The target is a Streptomyces protein of the NAD-dependent epimerase/dehydratase family. Its site is a patch of helices, strand and loops, where hydrophobic side chains lie among charged ones. The binder is a nanobody.

Target sequence: MSVLRPHLVYGPGDRWFVPALALLARRVPTWSRGPSALGSVVHVDDLARAVSALAVPDGPSGTDGVYHVAHPRPEPMREVVATVCRELGTPPPDGAVPVEEFRSLTARALPGLSEHQVDLIVQDHWYDTSRVWRDAGVTPGAGFRERFTDCSDWYRDHLSGLPARE

Starting nanobody: QVQLVESGGGLVQAGASLRLSCAASGSISDSYIILMGWYRQAPGKQRELVAAILSASGSTNYADSVKGRFTISRDRAKNMVYLQMNSLKPEDTAVYYCNFVAFGHFSSFASWGQGTQVTVSS

Structure prediction before any mutation:
Amino acid sequence: MSVLRPHLVYGPGDRWFVPALALLARRVPTWSRGPSALGSVVHVDDLARAVSALAVPDGPSGTDGVYHVAHPRPEPMREVVATVCRELGTPPPDGAVPVEEFRSLTARALPGLSEHQVDLIVQDHWYDTSRVWRDAGVTPGAGFRERFTDCSDWYRDHLSGLPARE
Amino acid sequence: QVQLVESGGGLVQAGASLRLSCAASGSISDSYIILMGWYRQAPGKQRELVAAILSASGSTNYADSVKGRFTISRDRAKNMVYLQMNSLKPEDTAVYYCNFVAFGHFSSFASWGQGTQVTVSS
């Protein structure tokens, strides 16, 4: 079976990725030391446009035709988190701690996040996604830092039911 | 996980109509669905998009070869998607697959059915 592999998806309906970043920034208000990890992110409308336009979703050998679906420009995850904080009115992280300490703080503050999910924030996790846009014949929209404001009202409404941090 | 079950395929004469149905089972909220669609694969060919419907906008997209003949629709309450195929041609002969794309944890996922054969004879 051919597989579309969307990466970090954001936009209306995302109850998981951006909400987790917002909560993380509130409960662990520090950066992981070192250069920012790069991540592949995609707006839900771009994902839908690419998938809808693909004429050939299968890959070679009939089962390993993986399309990585994300915006062509990987985003620094610090910029992703900072953009979320700015648009949602959450104080941004300040300072930095060693990555092992960051993982420990995060595991205590958000015990529902797996080690793999934390890795998506602190380790490079990006792909060359040029193939999906070429084969779909679709130009992706703006990247995360420019486009997130278009969906911030949806996230504010969704997050308004979350407990306030004491 | 969502399980997909296609039905409605068969052997028909050119010019006839068929209606394909796809049932999604499992606990999935309509609000998690990004798109639903139909794809087909003819012998010796790669799988191609036939029709898709986007959950957020309700917009539809069709392959050029089926525009005006095929119509995708959905029943949101039952998580069903349909493909009405009118004026069938021999070149529409293929295995037809339905597909859902939905939000998941820190990602999204796609599910595919096992396919239903459509054969159009002249």

Every structure and every effect on binding here comes from computation, not from experiment. Numbering runs sequentially along each chain, without an antibody scheme.

At the start, the nanobody's CDR3 loop lies against the target around Val9, Trp16 and Phe17. CDR1 and CDR2 meet the target helix carrying Ala48, and the framework reaches the loop around target Pro57.

We begin in CDR1, with Ser31 to His and Tyr32 to Phe. The serine grazes target Gly13 and Arg15, and the tyrosine rests on Trp16. The pair is predicted to be harmless but no help, so we keep the starting design. His31 only brushes target Arg15, while Phe32 moves onto Gly13 and Trp154, apparently an even trade.

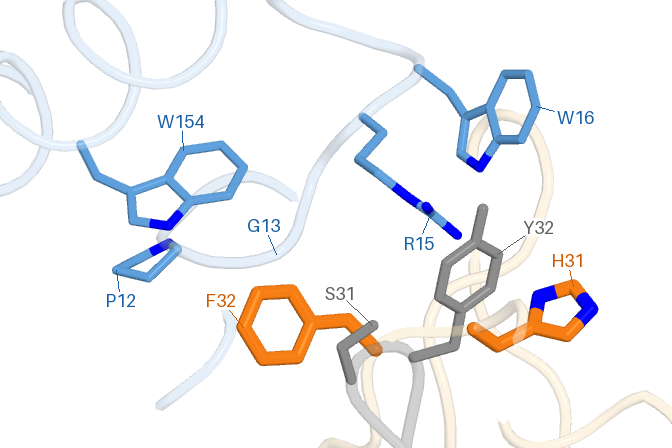
Tyr32 to Phe and Ser31 to His near target Gly13, Arg15, Trp16 and Trp154, with old side chains gray, new ones orange and target residues blue. In every panel, a dashed line is a polar contact in that particular model; the description keeps to bonds found in a majority of the models.

Next come Tyr32 to Asp and, in CDR3, Phe103 to Lys. The tyrosine touches target Trp16, and the phenylalanine covers Val9, Gly13 and Asp14. This variant ranks lower. It has no reliable placement on the target, so we can only suspect that charges make poor substitutes for one or both rings.

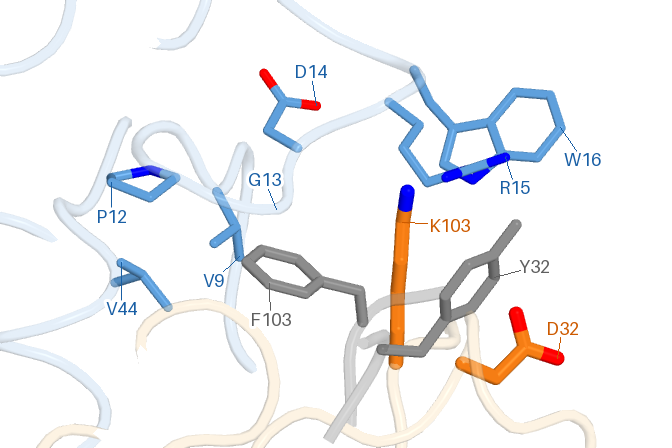
Phe103 to Lys and Tyr32 to Asp, with target Val9, Gly13, Asp14 and Trp16.

Now take Leu54 to Ile in CDR2 and Phe106 to Trp in CDR3. The leucine sits on target Ala48, and the phenylalanine among Phe17, Ala20, Gln117 and Leu120. The variant is predicted to bind more tightly and becomes the best design so far. Ile54 still meets Ala48. Trp106 keeps the old partners, adds target Leu8, Trp16, Leu113 and Ile121, and hydrogen-bonds to the Trp16 backbone. Its larger ring, with an NH donor, plausibly suits this pocket better, though the two swaps share the result.

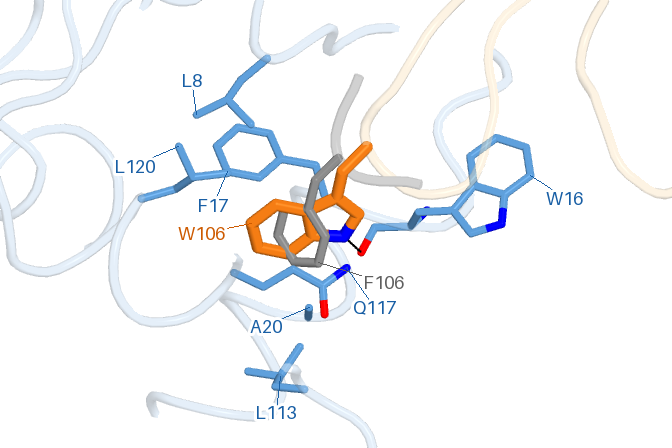
Phe106 to Trp among target Leu8, Trp16, Phe17, Leu113 and Leu120.

On that design, we try Leu35 to His in CDR1 and Asn61 to His in CDR2. Both old residues meet target Ser52, the leucine by packing and the asparagine by a hydrogen bond to its backbone. Predicted binding weakens, and both swaps are dropped. His35 touches target Val51 and hydrogen-bonds to Ser52, but His61 finds no lasting partner. The new bond may not repay the lost one.

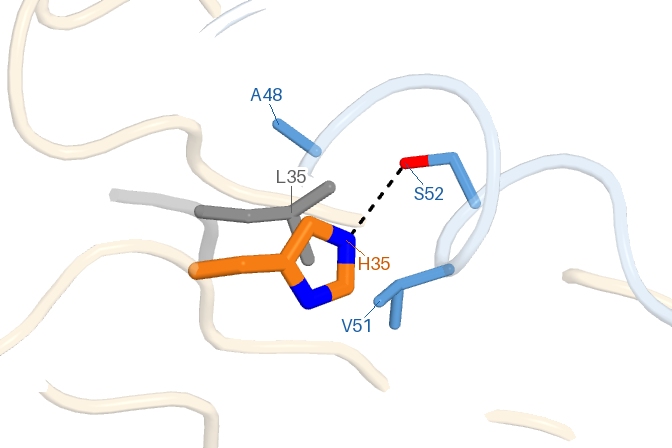
Leu35 to His beside target Ala48, Val51 and Ser52.

What about Phe103 to Arg alone? The ring currently lies against target Val9, Gly13, Asp14, Trp16 and Val44. The variant ranks far lower, and its position on the target is uncertain. Asp14 might look like an invitation to a positive charge, but this patch seems to prefer a hydrophobic ring.

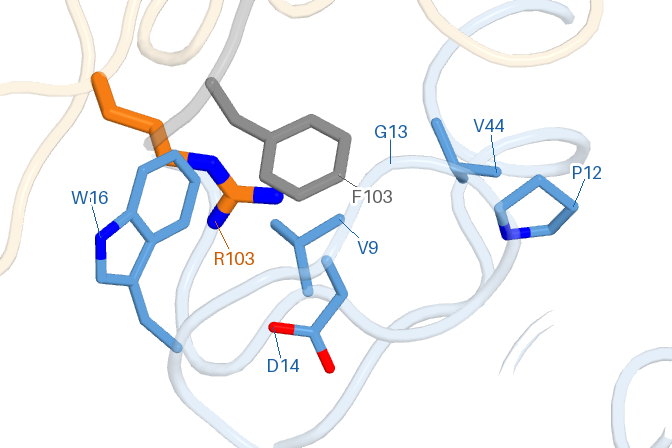
Phe103 to Arg, with target Val9, Asp14, Trp16 and Val44.

The next variant pairs Asp30 to Arg with Trp106 to Glu. Asp30, in CDR1, has no regular contact, while Trp106 occupies the pocket around target Phe17 and Leu120. Together they are predicted to be very harmful, and no dependable complex emerges. Putting a carboxylate among hydrophobic side chains is the likely cost, although the swap at 30 may contribute.

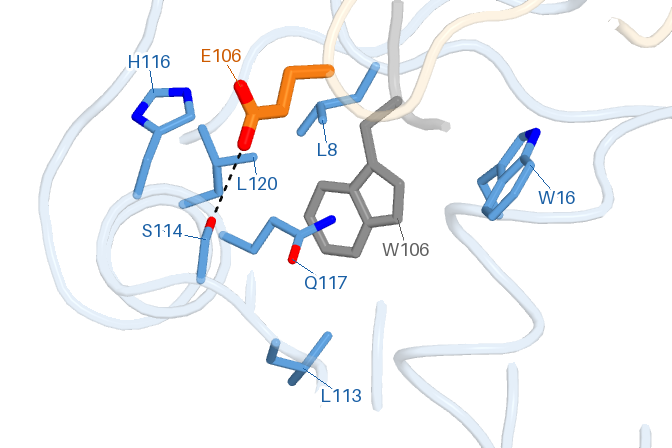
Trp106 to Glu near target Leu8, Trp16, Leu113, Gln117 and Leu120.

Now combine Phe103 to Arg with Trp106 to Phe, changing the rings on the target's Val9 patch and in its Phe17 pocket. This is predicted to bind much more weakly, with no trustworthy arrangement to inspect. Arg103 already did comparable damage alone, so we learn little about the return to phenylalanine.

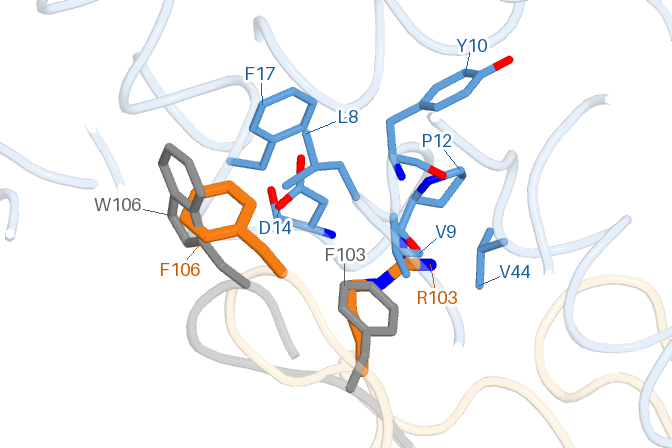
Trp106 to Phe and Phe103 to Arg, laid onto the earlier design's pose, near target Leu8, Val9, Asp14 and Phe17.

Trp106 to Leu changes only the residue in that pocket, the one bonded to the target's Trp16 backbone. It ranks far lower, and the binder cannot be placed with confidence. Leucine is smaller and has no side-chain donor, which suggests that being hydrophobic is not enough here.

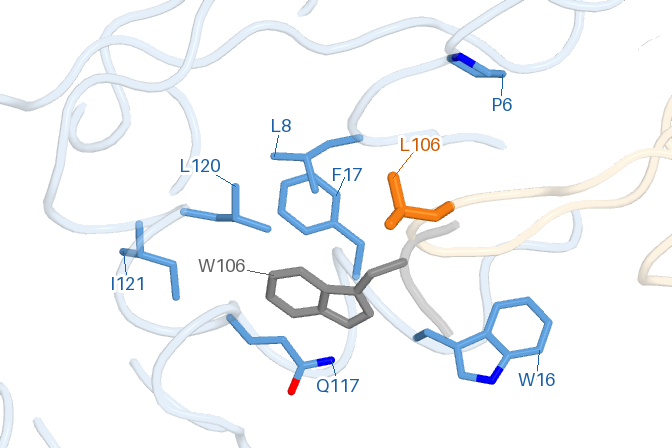
Trp106 to Leu, laid onto the earlier design's pose, with target Leu8, Trp16, Phe17 and Leu120.

Back in CDR1, we have Tyr32 to Asp and Ile34 to Met. The tyrosine leans on target Trp16, the isoleucine on Val44 and Ala48. The combination is predicted to be harmful. Asp32 forms a salt bridge with target Arg15, and Met34 reaches Val9, Val44 and Leu47. But target Trp16 loses its contacts with binder positions 32 and 103, which may outweigh those gains.

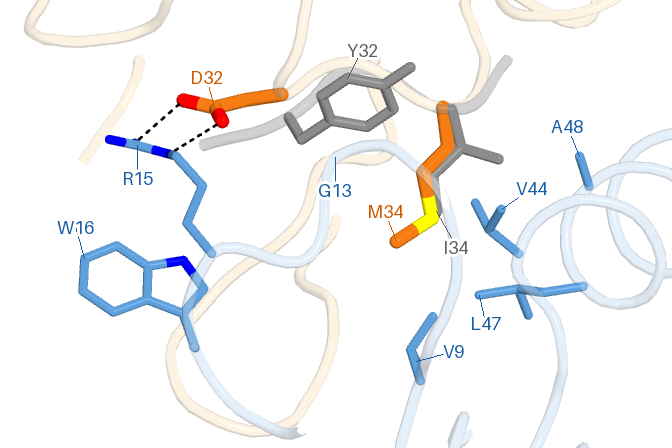
Ile34 to Met and Tyr32 to Asp, with target Val9, Arg15, Trp16, Val44 and Leu47.

Next are Ile54 to Met, at the contact with target Ala48, and Trp106 to Tyr, in the Phe17 pocket. Predicted binding is much weaker, and the geometry is too uncertain to read. Tyrosine may lack the shape to replace tryptophan, but we cannot separate its effect from the methionine's.

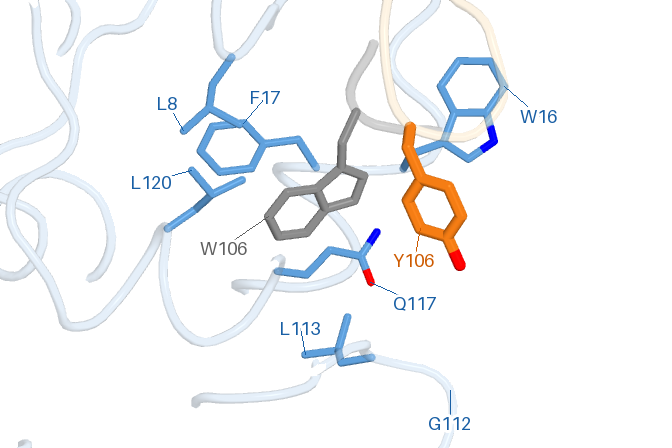
Trp106 to Tyr, laid onto the earlier design's pose, near target Trp16, Phe17, Leu113 and Gln117.

Consider Tyr32 to Arg with Ala110 to Gln. The tyrosine rests on target Trp16, and the alanine, in CDR3, on Asp58. This variant ranks far higher, and both swaps join the best design so far. Arg32 stays on Trp16, perhaps through the attraction between a cation and an aromatic ring. Gln110 hydrogen-bonds to target Ser2 and lies against Leu4. In the framework, Tyr39 and Gln46 also pick up contacts with the target loop around Pro57. Either swap, or both, could be responsible.

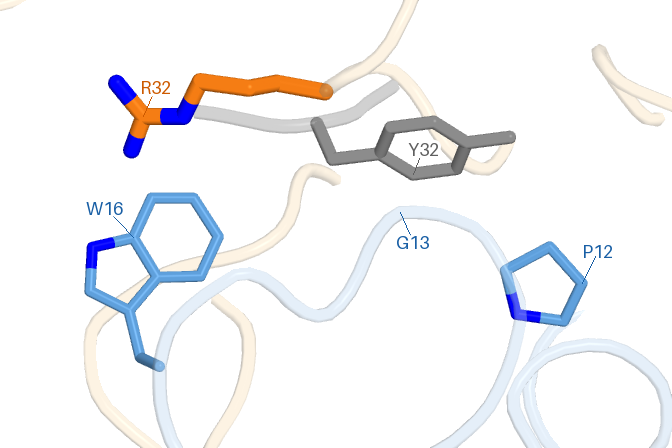
Tyr32 to Arg beside target Pro12, Gly13 and Trp16.

In this new background we revisit Phe103 to Arg, where the ring touches target Val9, Pro12, Gly13, Asp14, Trp16 and Val44. The swap is predicted to be very harmful. Arginine keeps Gly13, Asp14 and Trp16, but gives up both valines and the proline, and forms no salt bridge. Lost hydrophobic packing is the likely explanation.

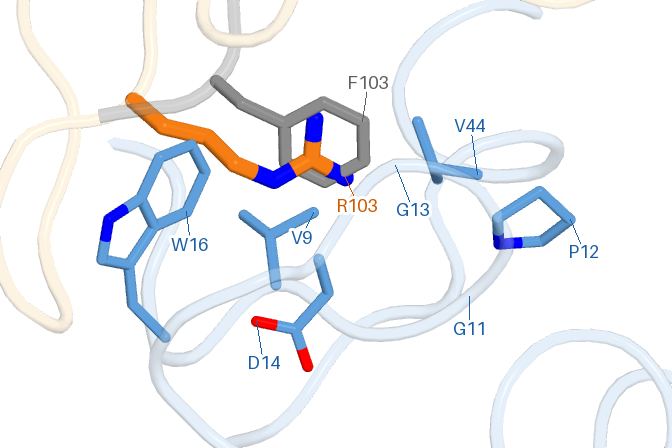
Phe103 to Arg among target Val9, Pro12, Asp14, Trp16 and Val44.

Further along CDR3 come Ser108 to Trp and Gln110 to Met. The serine sits on target Pro6, while the glutamine engages Ser2 and Leu4. The pair ranks far lower. Trp108 spreads over target Leu4, Pro6, Val9, Leu47, Val51 and Val69, yet Met110 makes only glancing contact, and binder Tyr39 and Gln46 lose contacts with the Pro57 loop. The bulky ring may disturb the binder's seating, or the missing hydrogen bonds may matter more.

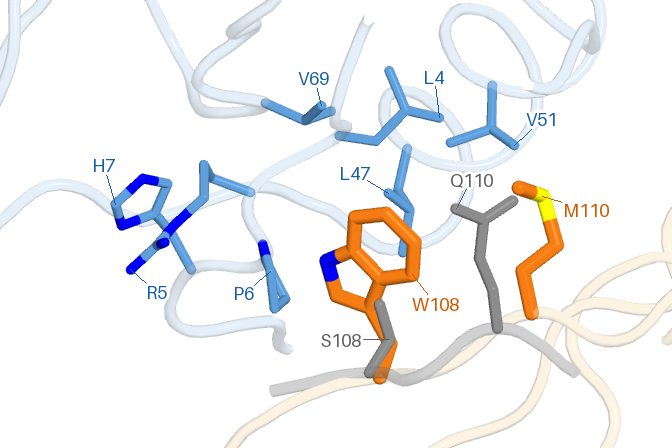
Ser108 to Trp and Gln110 to Met, with target Leu4, Pro6, Leu47, Val51 and Val69.

Ala56 to Arg changes a CDR2 residue that has no lasting contact with the target. It is predicted to be helpful, and we carry it forward. Arg56 lies against target Pro12 and forms a salt bridge with Asp45, so its length and charge probably recruit partners that alanine cannot reach. Elsewhere, binder Gln46 and Ser107 gain hydrogen bonds, while Phe103 leaves target Pro12.

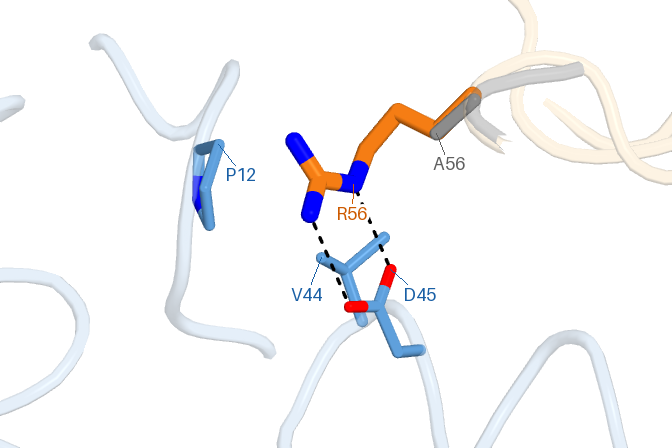
Ala56 to Arg near target Pro12, Val44 and Asp45.

Now we try Asn61 to Phe with Phe103 to Asn. Asn61 bonds to the backbone of target Ser52, and Phe103 covers the patch around Val9 and Val44. The variant is predicted to bind much more weakly. The nanobody sits differently, with Phe61 against target Val51 and Ser52, and Asn103 only skimming its patch. Losing the hydrogen bond and losing the ring could each contribute.

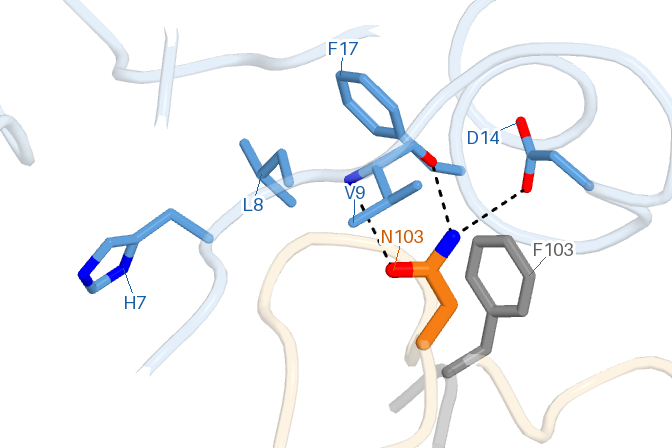
Phe103 to Asn, with the old binder laid onto the new pose, near target Leu8, Val9, Asp14 and Phe17.

Arg56 to Tyr replaces the side chain that meets target Pro12 and Asp45. It ranks far lower. Tyrosine keeps the Pro12 contact but cannot make the salt bridge, which points to charge as the useful feature. Several framework contacts also change and may add to the loss.

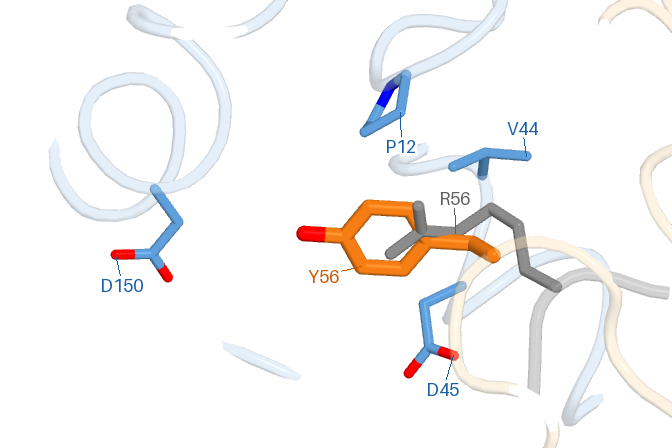
Arg56 to Tyr, with target Pro12, Val44, Asp45 and Asp150.

Asn61 to Thr puts another small polar residue in place of the one bonded to the target's Ser52 backbone. The swap is predicted to be very harmful. Thr61 bonds to the backbone of target Leu54 instead, and the binder shifts. Despite some new contacts, its Ile34, Leu35 and Tyr39 come away from target Ala48, Ser52 and Pro57, respectively. Asparagine's particular reach seems to help keep this face aligned.

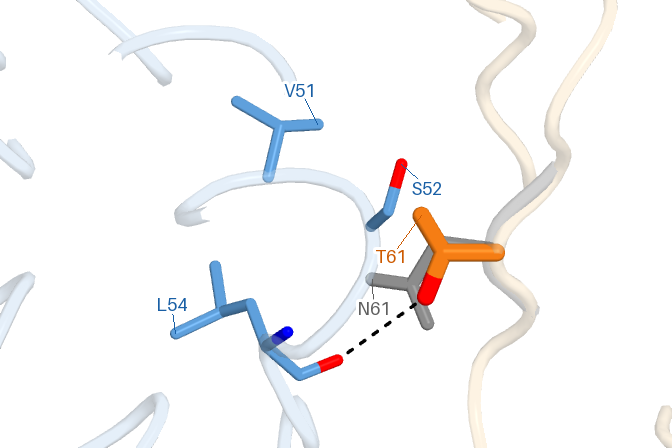
Asn61 to Thr, with the old binder laid onto the new pose, beside target Val51, Ser52 and Leu54.

The best design overall therefore carries Tyr32 to Arg, Leu54 to Ile, Ala56 to Arg, Phe106 to Trp and Ala110 to Gln. It is predicted to bind much more tightly than the start, and its interface is modelled with confidence.

Final nanobody: QVQLVESGGGLVQAGASLRLSCAASGSISDSRIILMGWYRQAPGKQRELVAAIISRSGSTNYADSVKGRFTISRDRAKNMVYLQMNSLKPEDTAVYYCNFVAFGHWSSFQSWGQGTQVTVSS

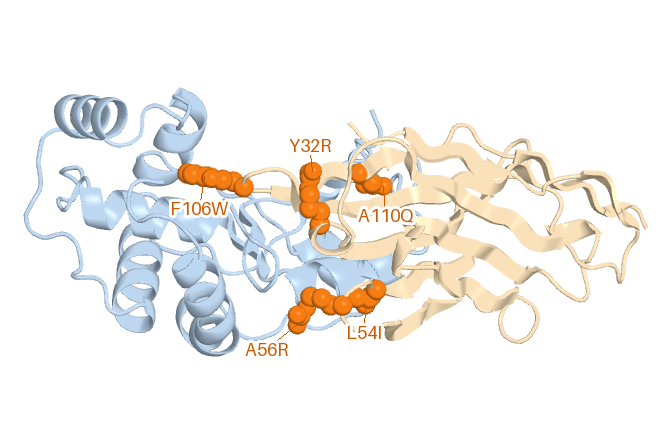
The whole final complex, with the target pale blue, the binder pale orange and the side chains that differ from the start as orange spheres.

So what does this target want from a binder? The predictions favor two aromatic anchors in CDR3: tryptophan at 106, filling the pocket around target Phe17 and bonding to the Trp16 backbone, and phenylalanine at 103, covering target Val9 and Val44. In CDR2, they favor arginine at 56 to reach target Asp45, and asparagine at 61 to hold the Ser52 backbone.

Arginine at 32, on target Trp16, and glutamine at 110, on target Leu4, are supported as a pair. Around these, the binder's aliphatic Ile34, Leu35 and Ile54 line the Ala48 helix, while its framework meets the Pro57 loop.

The predictions argue against charged or small polar residues at 103, against the smaller side chains tried at 106, and against giving up the salt bridge at 56 or the asparagine at 61. They also caution against added bulk or a new salt bridge when it comes at the expense of contacts already in place.